Engineer: A lone tryptophan sits among the leucines and isoleucines of this site on phosphoglycerate mutase from Flavobacterium.

The target sequence is MKLKFIVTLIVMFFTQLDNAQNQPTTFYLIRHAEKADNSANPELSEAGLKRAENWSTILSDIKFDEVYSTNYKRTISTGTPTAEKNHKTIKIYDHKTFDASSFIKENLHKNVLVVGHSNTIPTLVNKLTGKTVYTDIDETDFGNLYIVMVNGDSVSCQLLKLP

The starting minibinder, our first baseline, is MIIKIIILIILILLLLKRYRKRRRRRREKYREIRRQKRRRYRRLKERGGNKELIDKQLQEDLAVDQLKQQIEELQDKKIFQNQVKIAIKIFLS

In silico complex, binder last:
Amino acid sequence: MKLKFIVTLIVMFFTQLDNAQNQPTTFYLIRHAEKADNSANPELSEAGLKRAENWSTILSDIKFDEVYSTNYKRTISTGTPTAEKNHKTIKIYDHKTFDASSFIKENLHKNVLVVGHSNTIPTLVNKLTGKTVYTDIDETDFGNLYIVMVNGDSVSCQLLKLP
Amino acid sequence: MIIKIIILIILILLLLKRYRKRRRRRREKYREIRRQKRRRYRRLKERGGNKELIDKQLQEDLAVDQLKQQIEELQDKKIFQNQVKIAIKIFLS
Repeated sequence: MKLKFIVTLIVMFFTQLDNAQNQPTTFYLIRHAEKADNSANPELSEAGLKRAENWSTILSDIKFDEVYSTNYKRTISTGTPTAEKNHKTIKIYDHKTFDASSFIKENLHKNVLVVGHSNTIPTLVNKLTGKTVYTDIDETDFGNLYIVMVNGDSVSCQLLKLP
Repeated sequence: MIIKIIILIILILLLLKRYRKRRRRRREKYREIRRQKRRRYRRLKERGGNKELIDKQLQEDLAVDQLKQQIEELQDKKIFQNQVKIAIKIFLS
């Protein structure tokens, strides 16, 4: 009786676990890749195009529901290989009007890629987490990946680097 | 109350065991991927390819694989943490 009862509870737990598990809301935030020149709206360099492709390979096991970018050639191009693999049209956002609560609410239970700039992506991450952890990205760093997971009241962030 | 706590501890230990097994399998997967890629790039060099370019391409491929592994390990950890939260809610609420 006691062993059979324990086994039954364990089986019921794993069955309930499968039924009850909600997909977290996960944001993947990156700066645009290497730019070709210092003009106002440059394209990606050859190295930048390679980095954009590398991002799509690194993130290939993630099914993205949305891809957001600021309205610049370099940010759109950085997100394009990933958007194409996921059959998504890139949505344009403005960091000046960004509201973290609204953004999380619009993207509940989704995997979302966000492409921006060295001086705006860390601010967006801080707004999403409600903390002041990250400062501006060094202008020579194009490999930072911020992963923000929101699950109810729990928010976590990890910073990973692609050399 | 005490019986519920004991069952919860057993379930958390089982979840931890599943998490450690999944993480071990993932580490083995990426060891094999790296081994196969090193062998492939070695063959390209043996066939007369540009050694410096091939070595650079290998290092880039390995860096991409390493970051992909780190992302998957982070996802494994998050799944485990969420499973523990659900177990706590089911058995203590």

Analyst: The binder's first helix lies against target Ile10, Phe13 and Phe14, while its second crosses target Ile58 and the neighboring strands. Every structure here, and every gain, loss or tie, is a computed estimate rather than a measurement.

Engineer: What happens with valine in place of the binder's Arg18 and tyrosine in place of its Lys68?

Analyst: Arg18 rests on target Phe14. Lys68 touches target Ile58, hydrogen-bonds to Ser60 and forms a salt bridge with Asp61. Predicted binding is far weaker. No reliable pose emerges, so blaming the loss of lysine's polar contacts is only an inference.

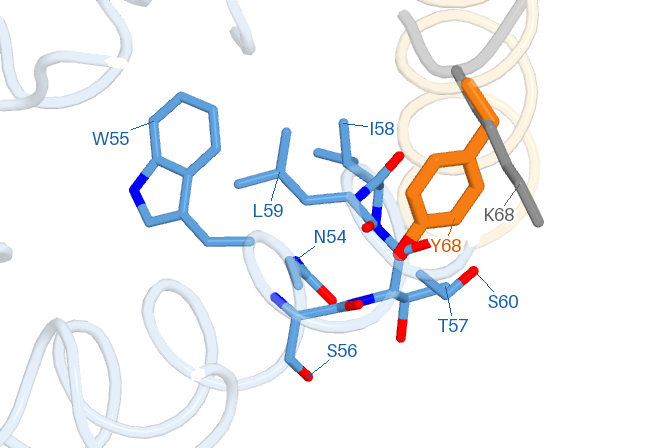
Tyrosine in place of Lys68, overlaid on the earlier pose near target Ile58 and Ser60, with the old side chain gray, the new orange and target residues blue. Each close-up shows one of several predicted models, with close polar atoms joined by dashes; the description keeps to bonds found in a majority of the models.

Engineer: And isoleucine in place of both Leu11 and Leu15?

Analyst: Leu11 touches target Ile10 and Phe13, and Leu15 touches Phe13 and Phe14. The design ranks about the same. Ile11 keeps Phe13 and Ile15 keeps Phe14, apparently enough hydrophobic cover.

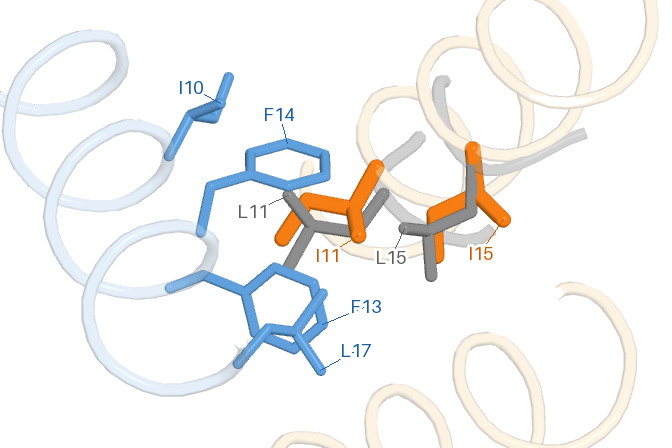
Isoleucines in place of Leu11 and Leu15, beside target Ile10, Phe13 and Phe14.

Engineer: Phenylalanine in place of both Leu74 and Ile90?

Analyst: Leu74 sits on target Ile147 and Gln158, while Ile90 grazes Phe13 and Gln16. Predicted binding hardly changes. Phe74 keeps the same partners and Phe90 settles against target Met12, Phe13 and Gln16, added contact that brings no evident benefit.

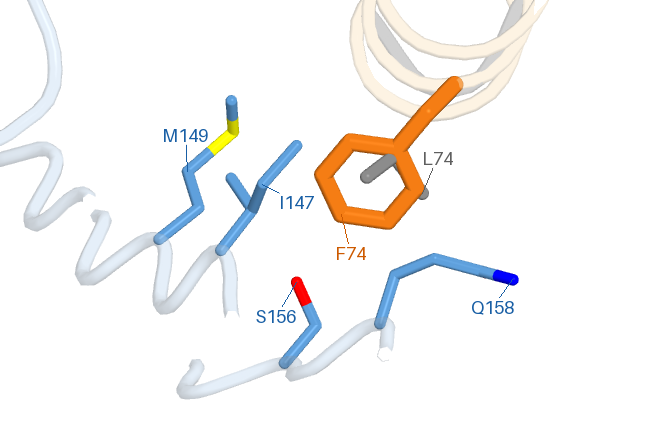
Phenylalanine in place of Leu74, near target Ile147 and Gln158.

Engineer: Tyrosine in place of Lys68, now with asparagine in place of Lys85?

Analyst: Lys68 holds target Ile58, Ser60 and Asp61, whereas Lys85 only brushes Asn151 and Ser154. By the model, this design is far less likely to bind. The pose shifts, putting Tyr68 on target Tyr28, Ile147 and Met149. The ring may suit that hydrophobic surface better than lysine's polar surroundings.

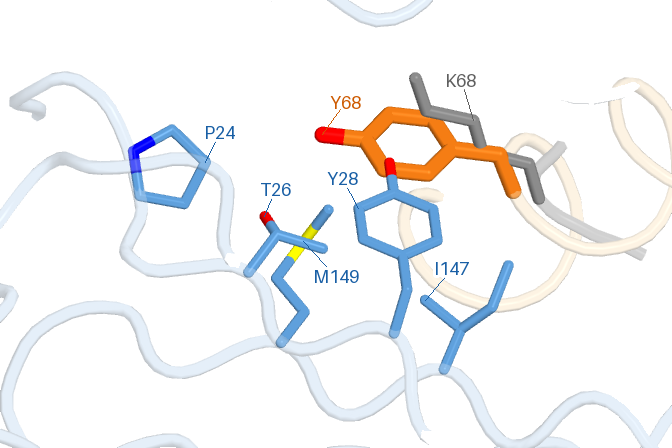
Tyrosine in place of Lys68 near target Tyr28, Ile147 and Met149, with the old binder overlaid on the new pose.

Engineer: Lysine in place of Arg18, and alanine in place of Leu67?

Analyst: Arg18 touches target Phe14, and Leu67 nestles among Trp55, Ile58, Leu160, Lys161 and Leu162. The pair is predicted to diminish binding. Lys18 has no lasting contact, and Ala67 reaches only target Ile58 and Leu162, probably leaving the hollow underfilled.

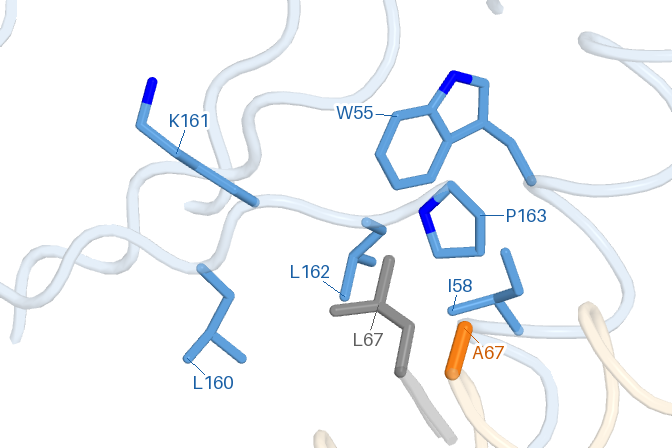
Alanine in place of Leu67, near target Trp55, Ile58 and Leu162.

Engineer: Isoleucine in place of Leu11, with arginine in place of Val64?

Analyst: Leu11 meets target Ile10 and Phe13, and Val64 meets Asn54, Thr57 and Ile58. This ranks worse. Ile11 adds target Phe14, and Arg64 hydrogen-bonds to Asn54 but leaves Thr57. Binder Leu67 loses target Trp55 and Lys161, so the long, charged arginine may disturb nearby packing.

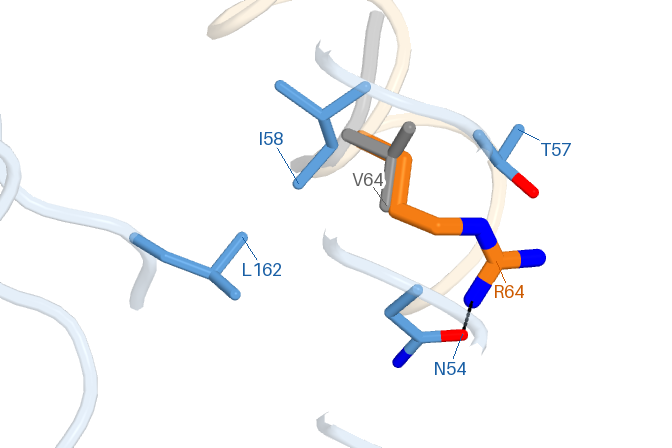
Arginine in place of Val64, near target Asn54, Thr57 and Ile58.

Engineer: Isoleucine in place of Val64, and histidine in place of Lys78?

Analyst: Val64 lies on target Asn54, Thr57 and Ile58, and Lys78 on Met149. Predicted binding is stronger, and this becomes the baseline. Ile64 keeps target Asn54 and Ile58, His78 spans Pro24 and Met149, and binder Glu60 gains a salt bridge with target Lys50. Either mutation could be improving the fit.

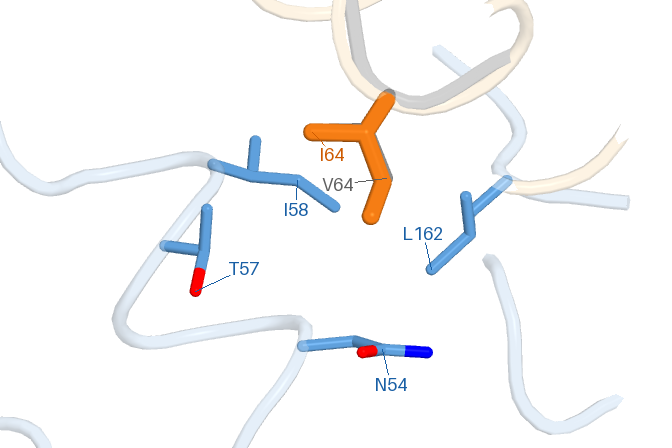
Isoleucine in place of Val64, near target Asn54, Thr57 and Ile58.

Engineer: Tyrosine in place of Ile79, with aspartate in place of Ala87?

Analyst: Ile79 skims target Gln21, and Ala87 touches Phe13. The ranking is essentially unchanged. Tyr79 hydrogen-bonds to target Asp18, perhaps offsetting lost packing on target Phe13 and Leu17.

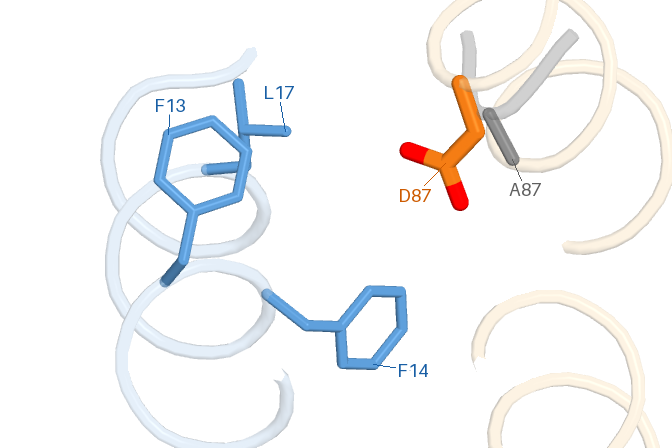
Aspartate in place of Ala87, near target Phe13, Phe14 and Leu17.

Engineer: Phenylalanine in place of Ile64, and methionine in place of Lys68?

Analyst: Both old residues touch target Ile58; Ile64 also meets Asn54, and Lys68 pairs with Asp61. The design ranks far worse. Phe64 adds target Leu162, but neutral Met68 merely touches Asp61, and the bridge to target Lys50 disappears. Lost charge pairing, the ring's bulk or both may be responsible.

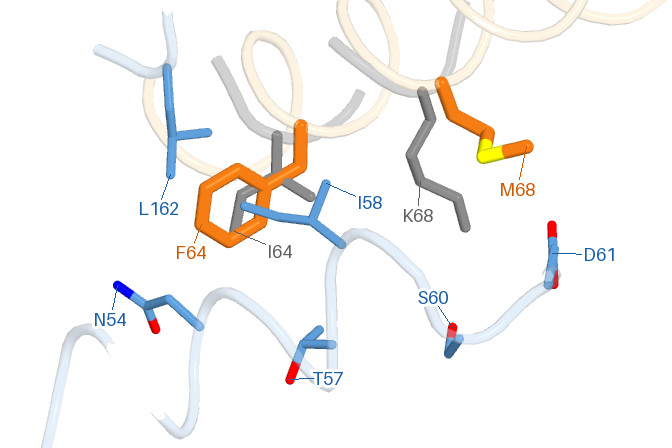
Phenylalanine in place of Ile64 and methionine in place of Lys68, near target Ile58 and Asp61.

Engineer: Lysine in place of Leu14, with tyrosine in place of Arg18?

Analyst: Binder Leu14 covers target Ile10 and Phe14, and Arg18 shares Phe14. Predicted binding stays about level. Neither replacement holds a steady contact, suggesting these positions contribute little.

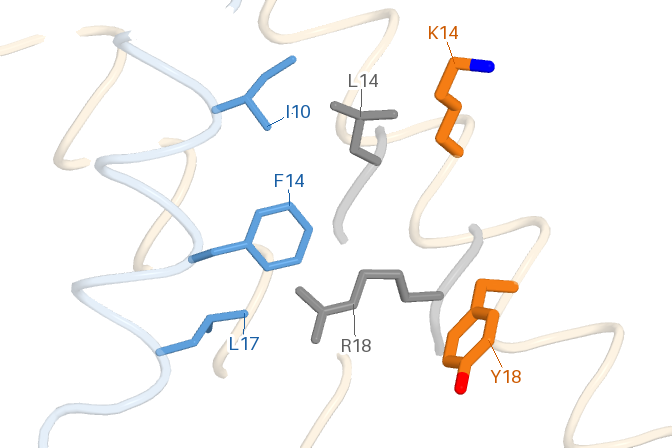
Lysine in place of Leu14 and tyrosine in place of Arg18, near target Ile10 and Phe14.

Engineer: Glutamate in place of Asn82, and asparagine in place of Lys85?

Analyst: Asn82 hydrogen-bonds to target Asn151, and Lys85 scarcely reaches Ser154. By the model, binding is about as likely as before. Glu82 preserves the hydrogen bond, and Asn85 has no steady partner, so little seems lost.

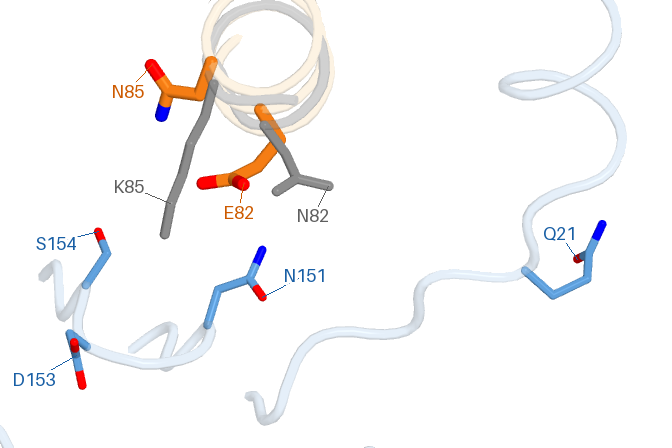
Glutamate in place of Asn82 and asparagine in place of Lys85, near target Asn151 and Ser154.

Engineer: Phenylalanine in place of Leu67, with serine in place of Lys85?

Analyst: In this baseline Leu67 touches target Ile58, Leu160 and Leu162, while Lys85 grazes Ser154. Predicted binding is weaker. Phe67 trades target Ile58 and Leu160 for Pro163, as though the ring cannot fit the hollow. Ser85 makes no lasting contact.

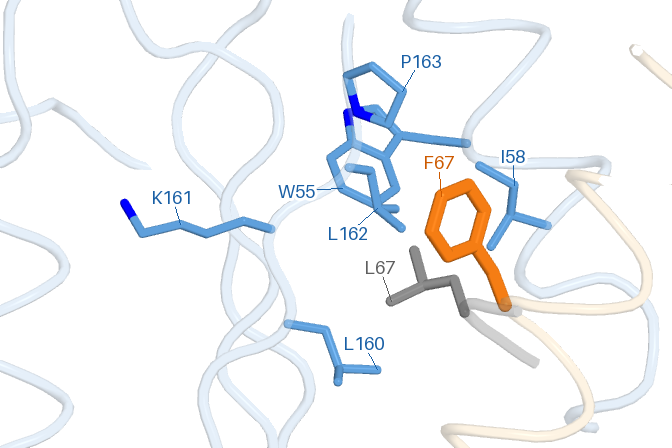
Phenylalanine in place of Leu67, near target Ile58, Leu162 and Pro163.

Engineer: Isoleucine in place of Leu67, and threonine in place of Lys85?

Analyst: Leu67 again starts among target Ile58, Leu160 and Leu162, with Lys85 near Ser154. This ranks worse. Ile67 misses Leu160, Thr85 finds no steady partner, and polar links to target Asp61 and Asn151 vanish. Isoleucine matches leucine's size, so where the side chain branches probably matters.

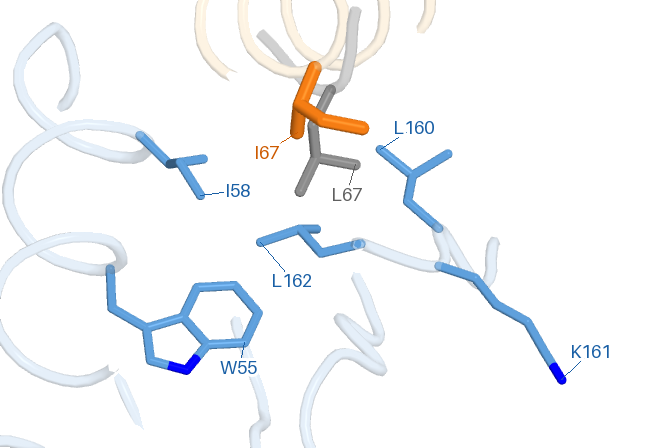
Isoleucine in place of Leu67, near target Ile58, Leu160 and Leu162.

Engineer: Lysine in place of both Leu74 and Asn82?

Analyst: Leu74 covers target Ile147 and Gln158, and Asn82 bonds to Asn151. The mutations are predicted to diminish binding sharply. The pose moves, and although Lys82 forms a salt bridge with target Asp153, Lys74 only brushes Ser156. A charge likely sits poorly over hydrophobic Ile147.

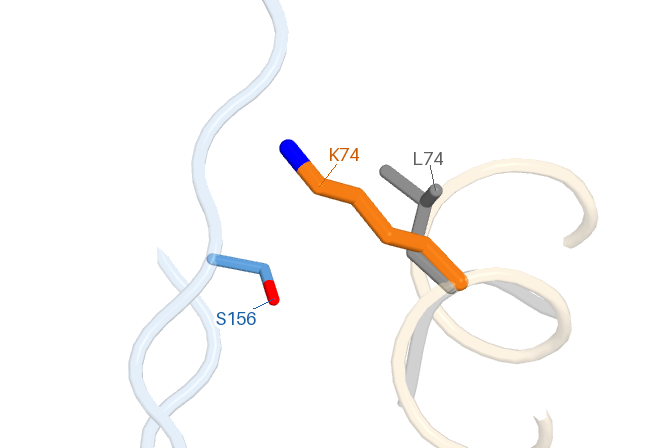
Lysine in place of Leu74 near target Ser156, with the old binder overlaid on the new pose.

Engineer: Valine in place of Leu74, with glutamine in place of Asn82?

Analyst: The old partners are target Ile147 and Gln158 for Leu74, and Asn151 for Asn82. This design is more likely to bind, by the model, and becomes the baseline. Val74 adds target Leu160, while Gln82 lies on Asn151 and hydrogen-bonds to Ser154. Binder His78 gains hydrogen bonds to target Asn151 and Ser156, though binder Lys68 loses its salt bridge. Together the mutations may seat the helix better on the strands.

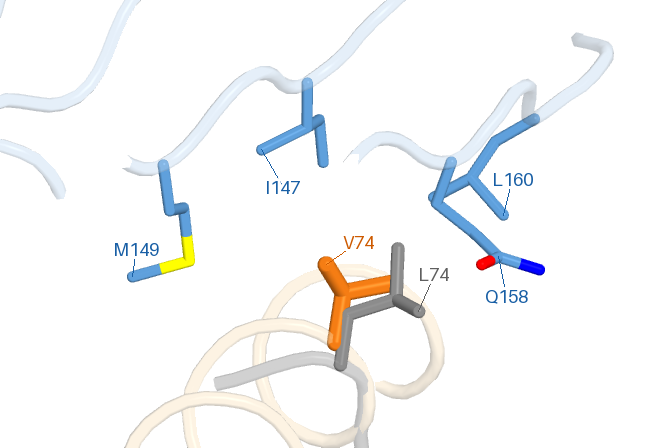
Valine in place of Leu74, near target Ile147, Gln158 and Leu160.

Engineer: Leucine in place of Ile64, and tyrosine in place of Leu67?

Analyst: Both old residues touch target Ile58, and Leu67 also reaches Leu160 and Leu162. Predicted binding weakens. Leu64 adds target Thr57, but Tyr67 swaps Leu160 for Pro163. Every replacement at binder position 67 loses target Leu160, a plausible shared cause, though none is tested alone.

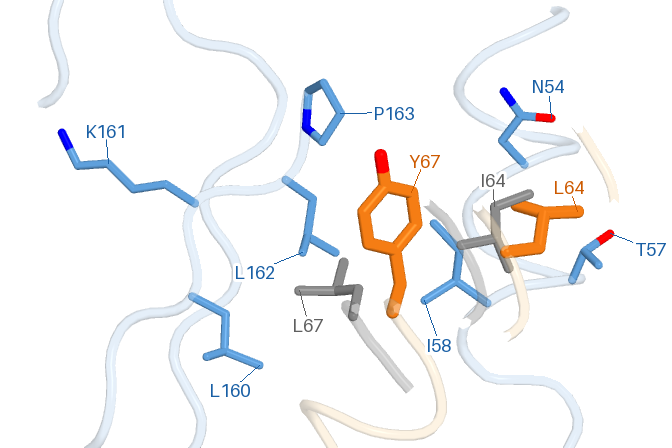
Leucine in place of Ile64 and tyrosine in place of Leu67, near target Ile58, Leu160 and Pro163.

Engineer: Isoleucine in place of Leu11, with lysine in place of Glu28?

Analyst: Leu11 touches target Ile10 and Phe13, and binder Glu28 has no steady partner. The design ranks level with the baseline. Ile11 adds target Phe14, apparently to little effect, and Lys28 stays unengaged.

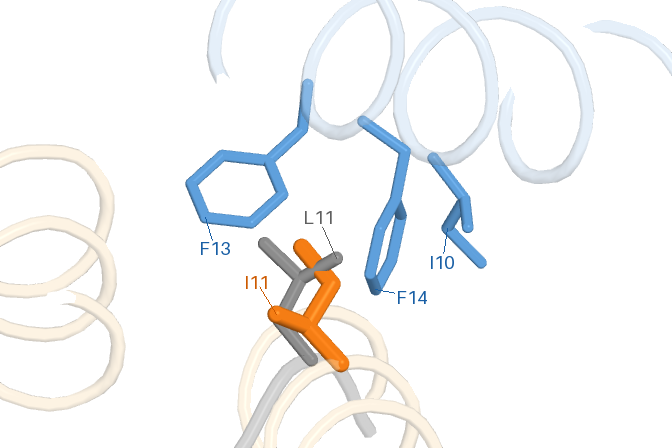
Isoleucine in place of Leu11, near target Ile10, Phe13 and Phe14.

Engineer: Isoleucine in place of Leu11, with glutamate in place of Gln69?

Analyst: Leu11 rests on target Ile10 and Phe13, while binder Gln69 makes no lasting contact. Predicted binding is about the same. Ile11 again adds target Phe14, and Glu69 stays free. This patch seems to accept either aliphatic shape.

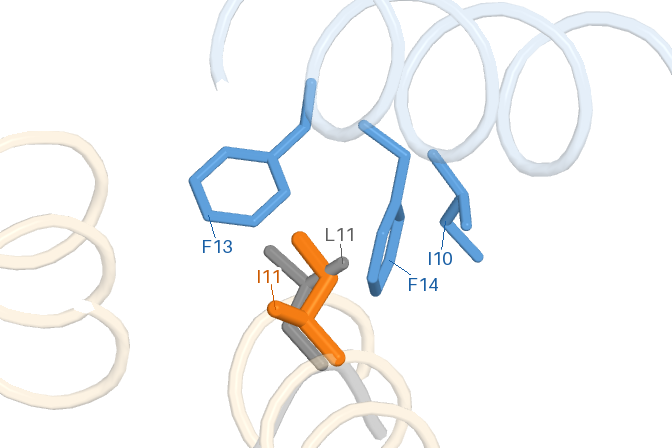
Isoleucine in place of Leu11, beside target Ile10, Phe13 and Phe14.

Engineer: Which design is best overall?

Analyst: The one carrying Ile64, Val74, His78 and Gln82, which ranks far better than the start and has a confidently predicted interface.

Its sequence is MIIKIIILIILILLLLKRYRKRRRRRREKYREIRRQKRRRYRRLKERGGNKELIDKQLQEDLAIDQLKQQIEEVQDKHIFQQQVKIAIKIFLS

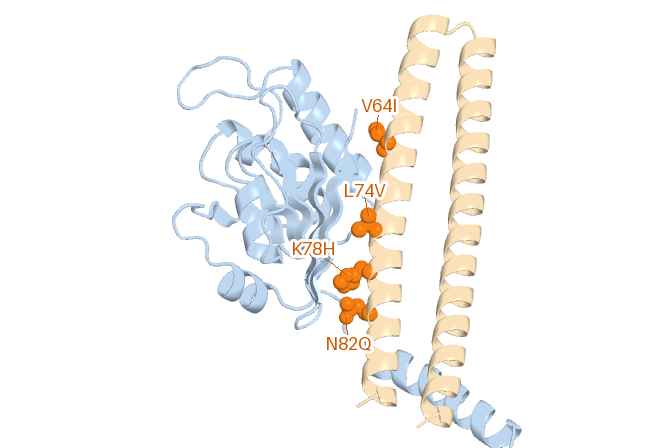
The final complex, with the target pale blue, the binder pale orange and side chains that differ from the start as orange spheres.

Engineer: What does this target want from a binder?

Analyst: The predictions favor a closely fitted aliphatic face on the second helix: isoleucine at 64 against target Ile58, leucine at 67 reaching target Leu160, and valine at 74 over target Ile147. Around it they favor lysine at 68, near target Ser60 and Asp61, with histidine at 78 and glutamine at 82 hydrogen-bonding to the strands. The first helix appears more tolerant.

Because the mutations come in pairs, individual credit is uncertain. Still, the predictions argue against replacing Leu67 or Lys68, putting arginine or phenylalanine at 64, or placing lysine at 74.